Mutating a nanobody against a HigA family antidote protein

The starting design is a 118-residue nanobody (VHH) that sits against a patch of helices and loops on its target, a HigA family addiction module antidote protein from Anaerolineaceae. All structures and outcomes here are computed predictions, untested by experiment.

Target sequence: MIEKGMVTPVHPGEVIREEFLKPLGISQAKLALQMRVPQQRINEIVNGKRAITADTALRLAIVFEGTTPEFWMSLQTKYDIRMEKRKRGDQIAREAIPFEIHR

Starting nanobody: EVQLQESGGGLVQAGGSLRLSCAASGSRTFIYIKGWYRQAPGKQREVVAVIELLSITNYVDSVKGRFTISRDNAKNTVYLQMNSLKPEDTAVYYCNVVLADPRNTEEWGKGTLVTVSS

The predicted pose of the binder on its target:
């Protein structure tokens, strides 16, 4: 059953490459120039080797009008949670203890 | 503000095909999820298909293998190719989009009627 609002977690770097750079014909070097960041940062993000920080999210929202820092951070957050669930989800579920709500 | 224009609905015989289109205009905000929902008379609106970032798609089981959602980002348009239509597919079909604003605002089209006769 498909639920409304379901979003598959993807690395934000793939979104930058596939939804923005390729369709707009923008190189990583040009993106780095417009963002005023080192090209290596962009390369690592696009290749999935570096997370998007708040600083990067703010710069992305400026250069890609129509996006927000919150949009970029939510992509990173969803990705991080998905990856952690795959890595340690069963362990965390076994060891974390919910508070008792009954009094 | 986003304006959604659906087209492609109509009357078709069972076993036939239709292609729905939904064009988005006026958006200053990036659209990152697009979908098709339907509502039959007396029923709740249900999801039919969604297409997300990187063209990741999901379908309700009843349409898998028969319906295909796709998009054309250059035209800011989402499509629903409906094949092997059944009378049970009769409904008003709605376009839905999710915006990349802080509240993840949803916008809905006005709907297009699809009637499948036996």
């Amino acid at each position: 059953m498909i639920e409304k609002g379901m979003v598959t977690p993807v690395h934000p770097g793939e979104v930058i490459r596939e939804e923005f750079l390729k369709p707009l014909g923008i190189s990583q070097a040009k993106l780095a120039l417009q963002m005023r960041v080192p090209q290596q940062r962009i390369n690592e993000i696009v290749n999935g080797k570096r997370a998007i920080t708040a600083d990067t999210a703010l710069r992305l929202a400026i250069v890609f009008e129509g996006t927000t820092p919150e949009f970029w951070m939510s992509l990173q957050t969803k990705y991080d949670i998905r990856m952690e669930k795959r890595k340690r989800g069963d362990q965390i579920a076994r060891e974390a203890i919910p508070f008792e709500i009954h009094r | 503000e986003v304006q959604l224009q659906e087209s492609g609905g109509g009357l078709v015989q069972a076993g036939g095909s239709l292609r729905l289109s939904c064009a988005a205009s006026g958006s200053r905000t990036f659209i990152y999820i697009k979908g098709w929902y339907r509502q039959a008379p007396g029923k709740q609106r249900e999801v039919v298909a969604v297409i997300e970032l990187l063209s990741i798609t999901n379908y309700v089981d009843s349409v898998k293998g028969r319906f295909t959602i796709s998009r054309d980002n250059a035209k800011n348009t989402v499509y629903l190719q409906m094949n092997s239509l059944k009378p049970e597919d009769t409904a008003v079909y709605y376009c839905n989009v999710v915006l990349a604003d802080p509240r993840n605002t949803e916008e809905w089209g006005k709907g297009t009627l699809v009637t499948v006769s036996s």

Residues are numbered sequentially along each chain, not by an antibody scheme. The nanobody's CDR1 and CDR3 meet around target F71, while CDR2 runs from target V7 and T8 to the helix bearing E14, V15, E18 and E19. Framework R71 of the nanobody forms a salt bridge with target E19, and CDR3's E106 forms one with target K4.

All mutations are in the nanobody. Each design is made from, and compared with, the baseline: the best design so far.

1. Q: A100 in CDR3 rests against target F71, and its backbone hydrogen-bonds to target T68. What does A100E do?

A: The design scores far below the baseline. It has no reliable predicted pose, so its contacts cannot be read. A long, charged side chain probably fits poorly where a methyl group meets an aromatic ring.

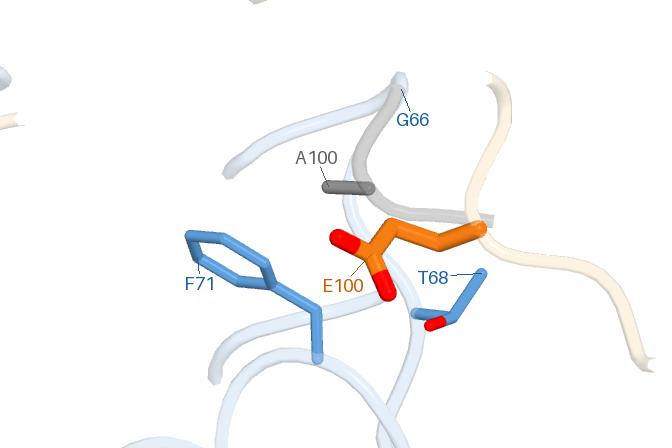
A100E with target G66, T68 and F71; in the close-ups the old side chain is gray, the new one orange and target residues blue. Here and below, any dashes link polar atoms that lie close in one sampled model; the text goes by what most predictions agree on, which may be fewer bonds.

2. Q: L54 in CDR2 lies against target V10, E14 and E18, with a backbone hydrogen bond to target E19. How does L54Y fare?

A: It falls far below the baseline, and the model cannot place it with confidence. Tyrosine's rigid ring may be the wrong shape for the space beside this helix.

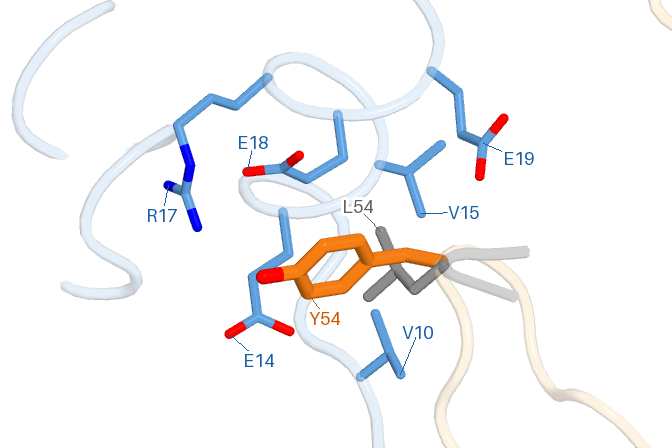
L54Y with target V10, E14, V15, E18 and E19.

3. Q: Y32 in CDR1 leans on target F71. What happens with Y32L?

A: The score is about level with the baseline, which stays in place. Leucine only grazes F71, so a snug contact from an aromatic ring does not appear essential here.

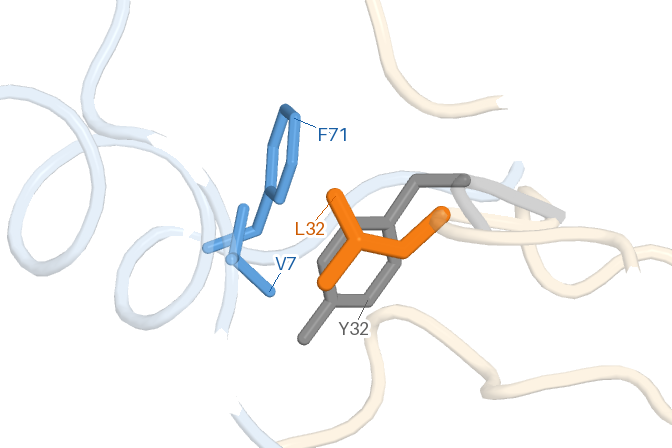
Y32L with target V7 and F71.

4. Q: And what if the same tyrosine beside target F71 takes the mutation Y32V?

A: This design scores above the baseline and replaces it. Valine keeps the contact with F71, although nanobody I33 loses touch with target V7. The compact nonpolar branch may settle against the ring more readily than leucine, but the contacts do not explain its edge over tyrosine.

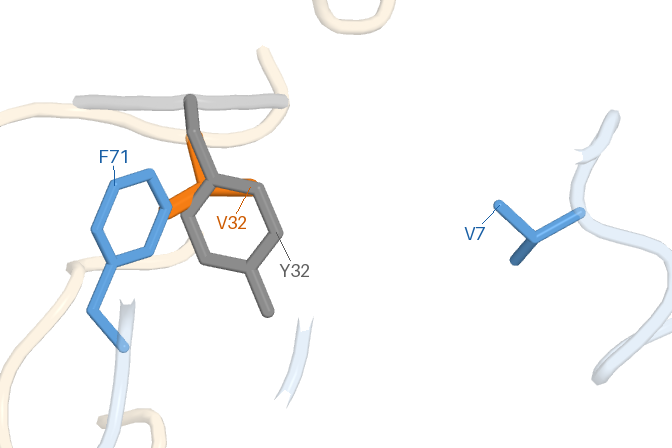
Y32V with target V7 and F71.

5. Q: In the Y32V baseline, L53 in CDR2 touches target V15, E19 and F71. What comes of L53P?

A: The result is far below the baseline, with no dependable pose. Proline shortens the side chain and constrains the backbone, probably spoiling the fit between target V15 and F71.

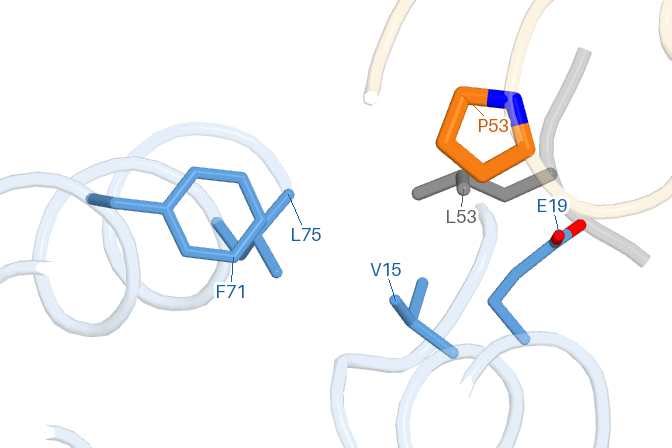
L53P with target V15, E19, F71 and L75.

6. Q: F30 in CDR1 nestles against target F20, T67 and F71 and shares a backbone hydrogen bond with target G66. L54 contacts target V10, E14, V15, E18 and E19. How does F30Y+L54N score?

A: Far below the baseline, and its placement is uncertain. Both mutations put polar groups where nonpolar side chains meet the target, which may be costly, but their effects cannot be separated.

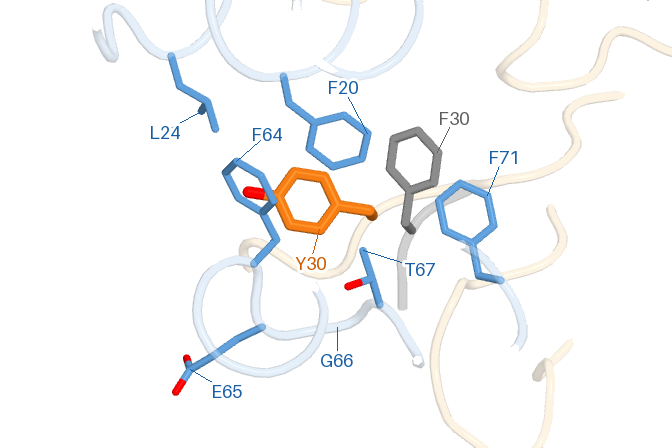
F30Y with target F20, G66, T67 and F71.

7. Q: N58 in CDR2 touches target I2. What is the effect of N58K?

A: It scores above the baseline, and Y32V+N58K is carried forward. Lysine keeps the I2 contact and adds a hydrogen bond to target T8. Nanobody I33 regains target V7, and nanobody P102 meets target E70. Lysine's longer reach probably helps secure the target's N-terminal stretch.

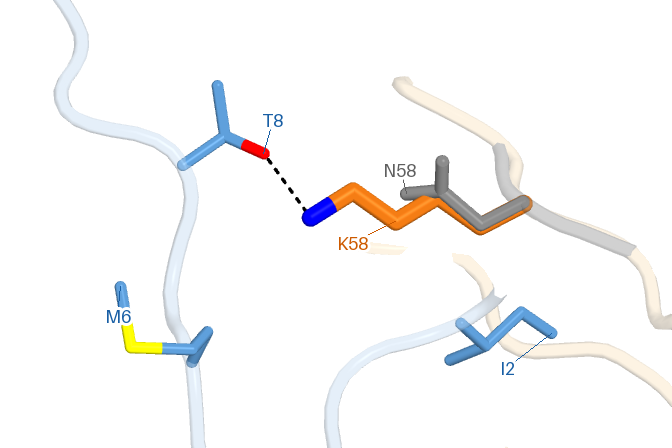
N58K with target I2, M6 and T8.

8. Q: V32 sits against target F71, while S55 in CDR2 only brushes target E19. Where does V32F+S55D land?

A: Above the baseline, so both mutations are kept along with N58K. F32 contacts F71, D55 stays at the fringe of E19, and nanobody K58 gains a hydrogen bond to the backbone of target M6. Ring-to-ring packing without tyrosine's hydroxyl is a plausible benefit, but neither mutation is tested alone, so neither can take the credit.

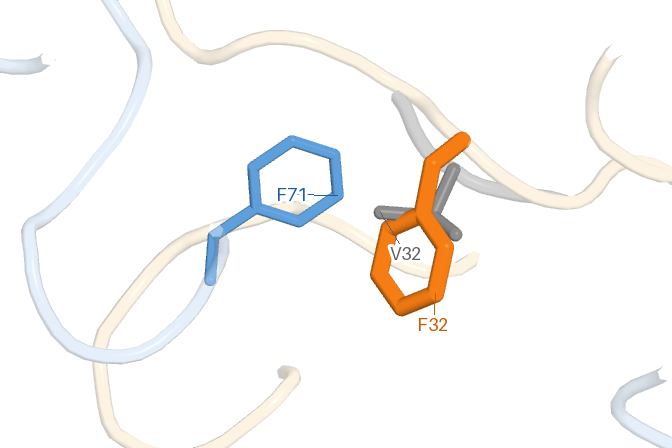
V32F with target F71.

9. Q: V98 in CDR3 has no lasting contact with the target. What does V98E bring?

A: A score far below the baseline. Glutamate hydrogen-bonds to the backbone of target G5, but nanobody F30 shifts toward target L24, F64 and E65, losing target F71 and its bond to G66. Nanobody A100 also loses its bond to target T68. The new hydrogen bond seems a poor trade for that disruption.

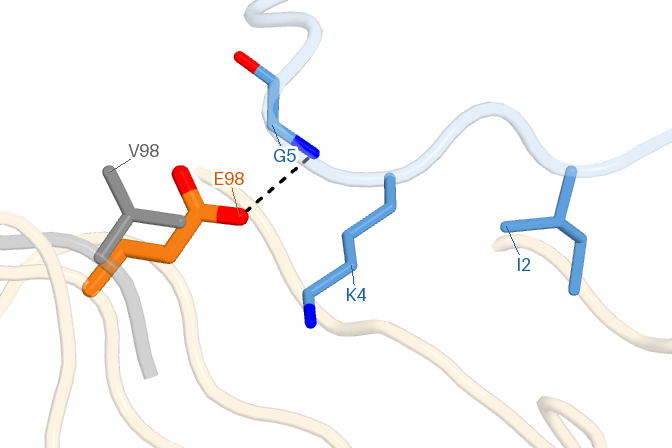
V98E with target I2, K4 and G5.

10. Q: L53 still contacts target V15, E19 and F71. How does L53Y compare?

A: It also scores far below the baseline and yields no trustworthy pose. With both proline and tyrosine faring badly, this spot appears to favor leucine's medium size and flexible, nonpolar shape.

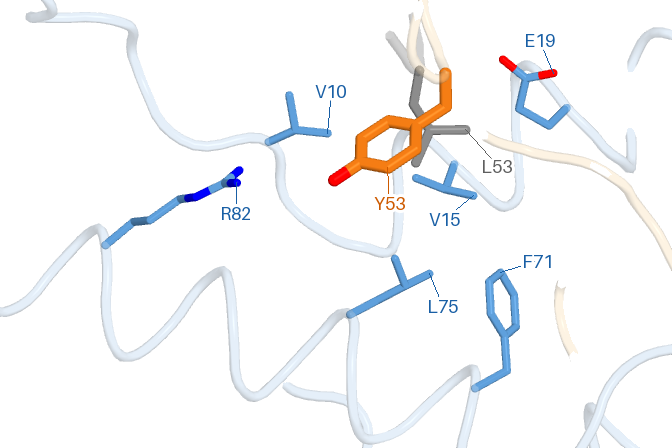
L53Y with target V15, E19, F71 and L75.

11. Q: E106 in CDR3 pairs with target K4 in the starting design but has no steady partner in the baseline. What follows from E106Y?

A: The score drops far below the baseline. Tyrosine just skims target M1. Nanobody D101 takes over from P102 against target T68, and nanobody T29 bonds to the backbone of target G66. Losing an acid near target K4 may matter, but the contacts do not clearly explain so large a drop.

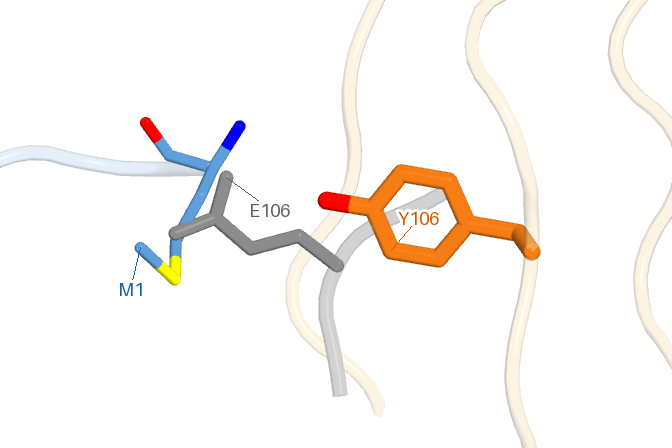
E106Y with target M1, the old binder laid onto the new pose.

12. Q: D55 makes only glancing contact with target E19. What about D55W?

A: This one comes in far below the baseline, without a credible pose. Serine and aspartate are both small and polar, and a bulky indole may crowd the target helix or distort CDR2.

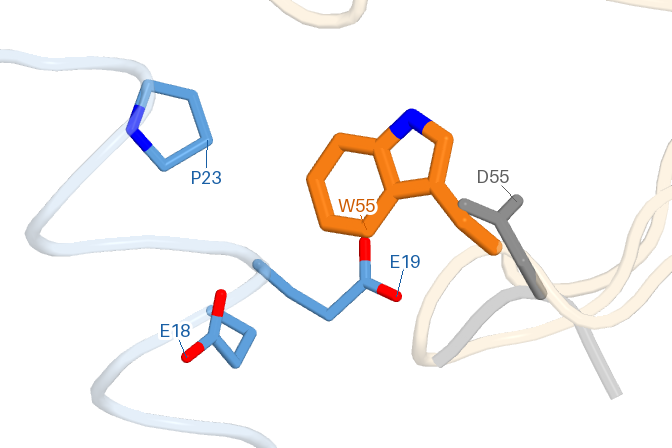
D55W with target E18, E19 and P23.

13. Q: P102 in CDR3 lies against target T68 and E70. How does P102V do?

A: It roughly matches the baseline and is not carried forward. Valine touches both residues only lightly, suggesting that close packing here contributes little.

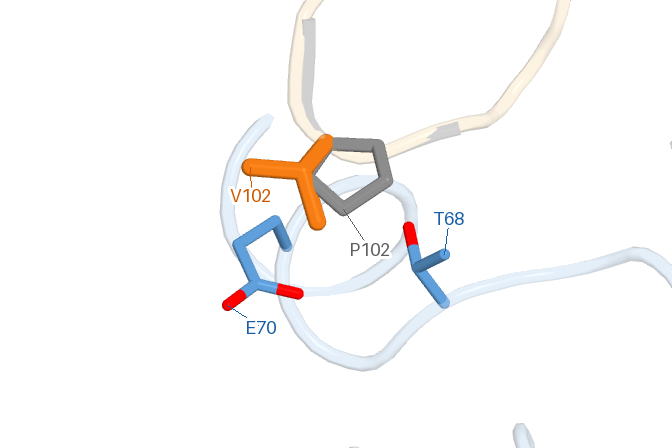
P102V with target T68 and E70.

14. Q: I33 in CDR1 makes a nonpolar contact with target V7. What does I33G change?

A: The design scores below the baseline. Glycine has no steady contact, nanobody E52 loses target V7, and nanobody K58 loses its bond to target M6. Isoleucine's bulk probably supports these neighbors as well as touching the target itself.

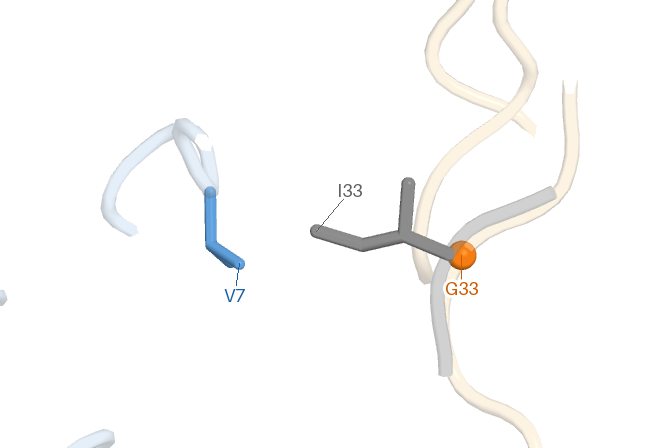
I33G with target V7.

15. Q: E52 in CDR2 contacts target V7 and hydrogen-bonds to the side chain and backbone of target T8. D101 in CDR3 only grazes target T68. How does E52P+D101S turn out?

A: It ends up far below the baseline, with its position on the target unresolved. Proline cannot make glutamate's side-chain hydrogen bonds, which makes E52P the likelier cause, though D101S may contribute.

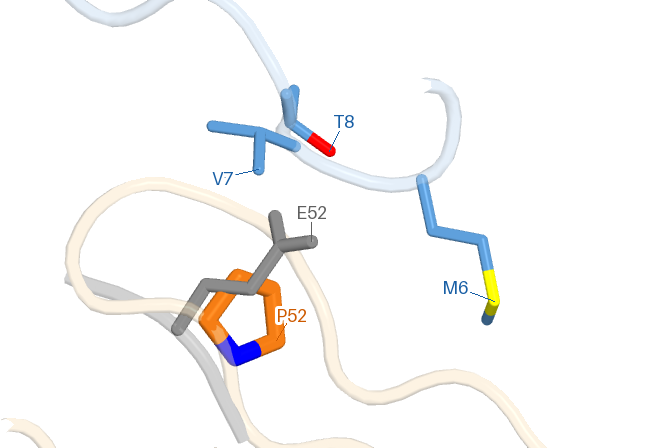
E52P with target M6, V7 and T8, the variant laid onto the earlier design's pose.

16. Q: K58 hydrogen-bonds to target T8 and the backbone of target M6. With F32 and D55 now in place, what does K58N do?

A: The score falls below the baseline. Asparagine touches target I2 but makes neither bond, and nanobody E52 loses its bond to the side chain of T8. Together with design 7, this suggests that lysine's reach supports the hydrogen bonding around T8.

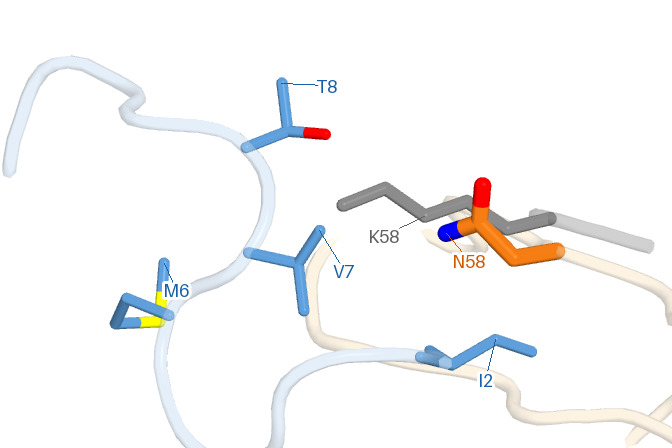
K58N with target I2, M6, V7 and T8.

17. Q: F32 rests against target F71. What is the outcome of F32K?

A: It scores far below the baseline. Lysine still contacts F71, but nanobody K58 loses its bond to target M6 and nanobody P102 leaves target T68. Tyrosine, leucine, valine and phenylalanine are all tolerated here, so charge beside the ring is the likely problem.

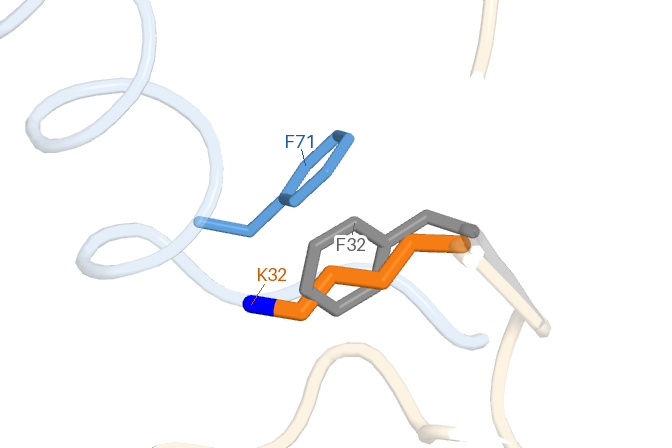
F32K with target F71.

18. Q: L54 lies against target V10, E14, V15 and E18, and its backbone bonds to target E19. How does L54V fare?

A: The design lands far below the baseline. Valine keeps the helix contacts and the backbone bond but no longer reaches V10, and nanobody K58 loses its bond to target M6. Since tyrosine also fares badly, the site seems to select for leucine's length and shape.

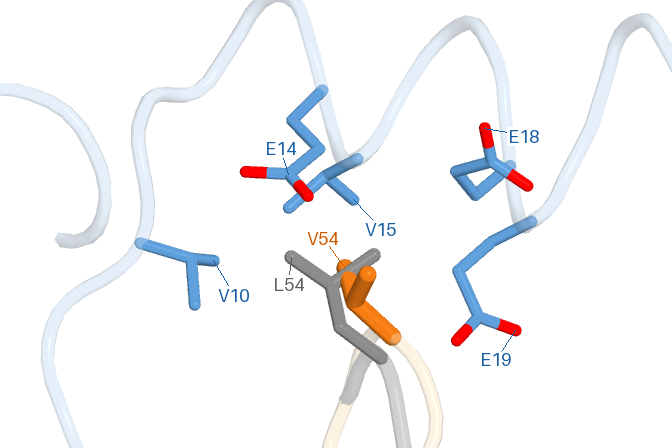
L54V with target V10, E14, V15, E18 and E19.

19. Q: R28 in CDR1 lightly touches target E65 and G66, while L54 spans target V10 and the neighboring helix. What does R28K+L54Q give?

A: It scores far below the baseline, and no pose is predicted with confidence. R28K preserves the charge, whereas L54Q puts an amide beside target V10 and V15. The other results at position 54 point toward L54Q, but this pair does not isolate it.

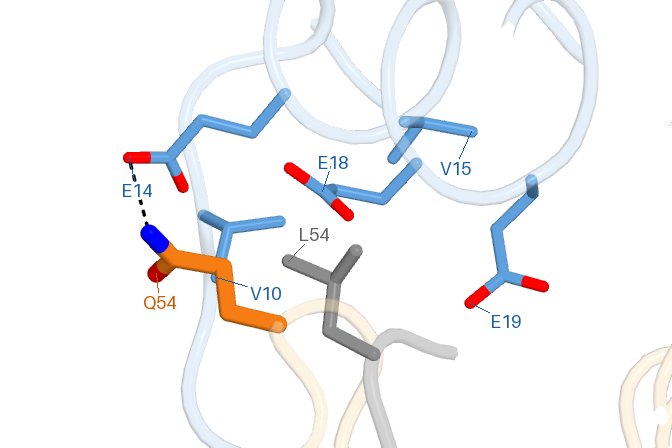
L54Q with target V10, E14, V15, E18 and E19.

The best design overall is design 8, which differs from the start by Y32F+S55D+N58K. It scores far above the starting design, and its predicted interface is moderately confident.

Final nanobody: EVQLQESGGGLVQAGGSLRLSCAASGSRTFIFIKGWYRQAPGKQREVVAVIELLDITKYVDSVKGRFTISRDNAKNTVYLQMNSLKPEDTAVYYCNVVLADPRNTEEWGKGTLVTVSS

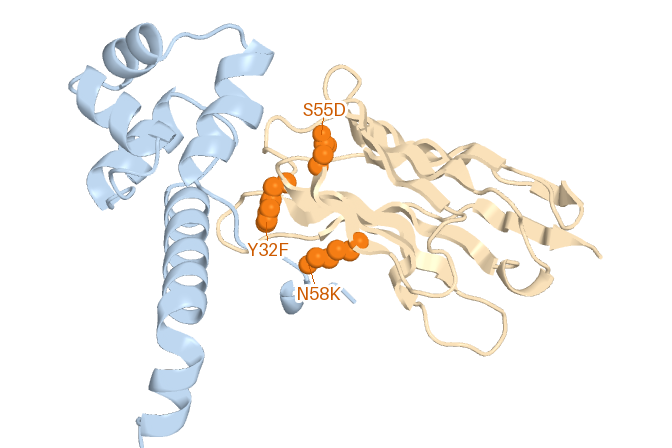
The whole final complex, with the target pale blue, the binder pale orange and the side chains that differ from the start as orange spheres.

What does this target want from a binder? The predictions favor nonpolar side chains around target F71, supplied by nanobody F30, F32, L53 and the small A100. Valine also serves at position 32. Along the target's acidic helix, they favor leucine at both 53 and 54, reaching target V15 and V10, while nanobody R71 and the backbone of L54 engage target E19. At the target's N-terminal stretch, they favor the bulk of I33 against V7 and the long polar side chains of E52 and K58, which hydrogen-bond to target T8 and, for K58, the backbone of M6.

The predictions disfavor charge at nanobody positions 32, 98 and 100, every tested replacement of L53 or L54, glycine at 33, and large rings at 55 and 106. Position 102 appears more forgiving. They also favor preserving the backbone hydrogen bonds from nanobody F30 and A100 to target G66 and T68 over gaining a new contact at their expense.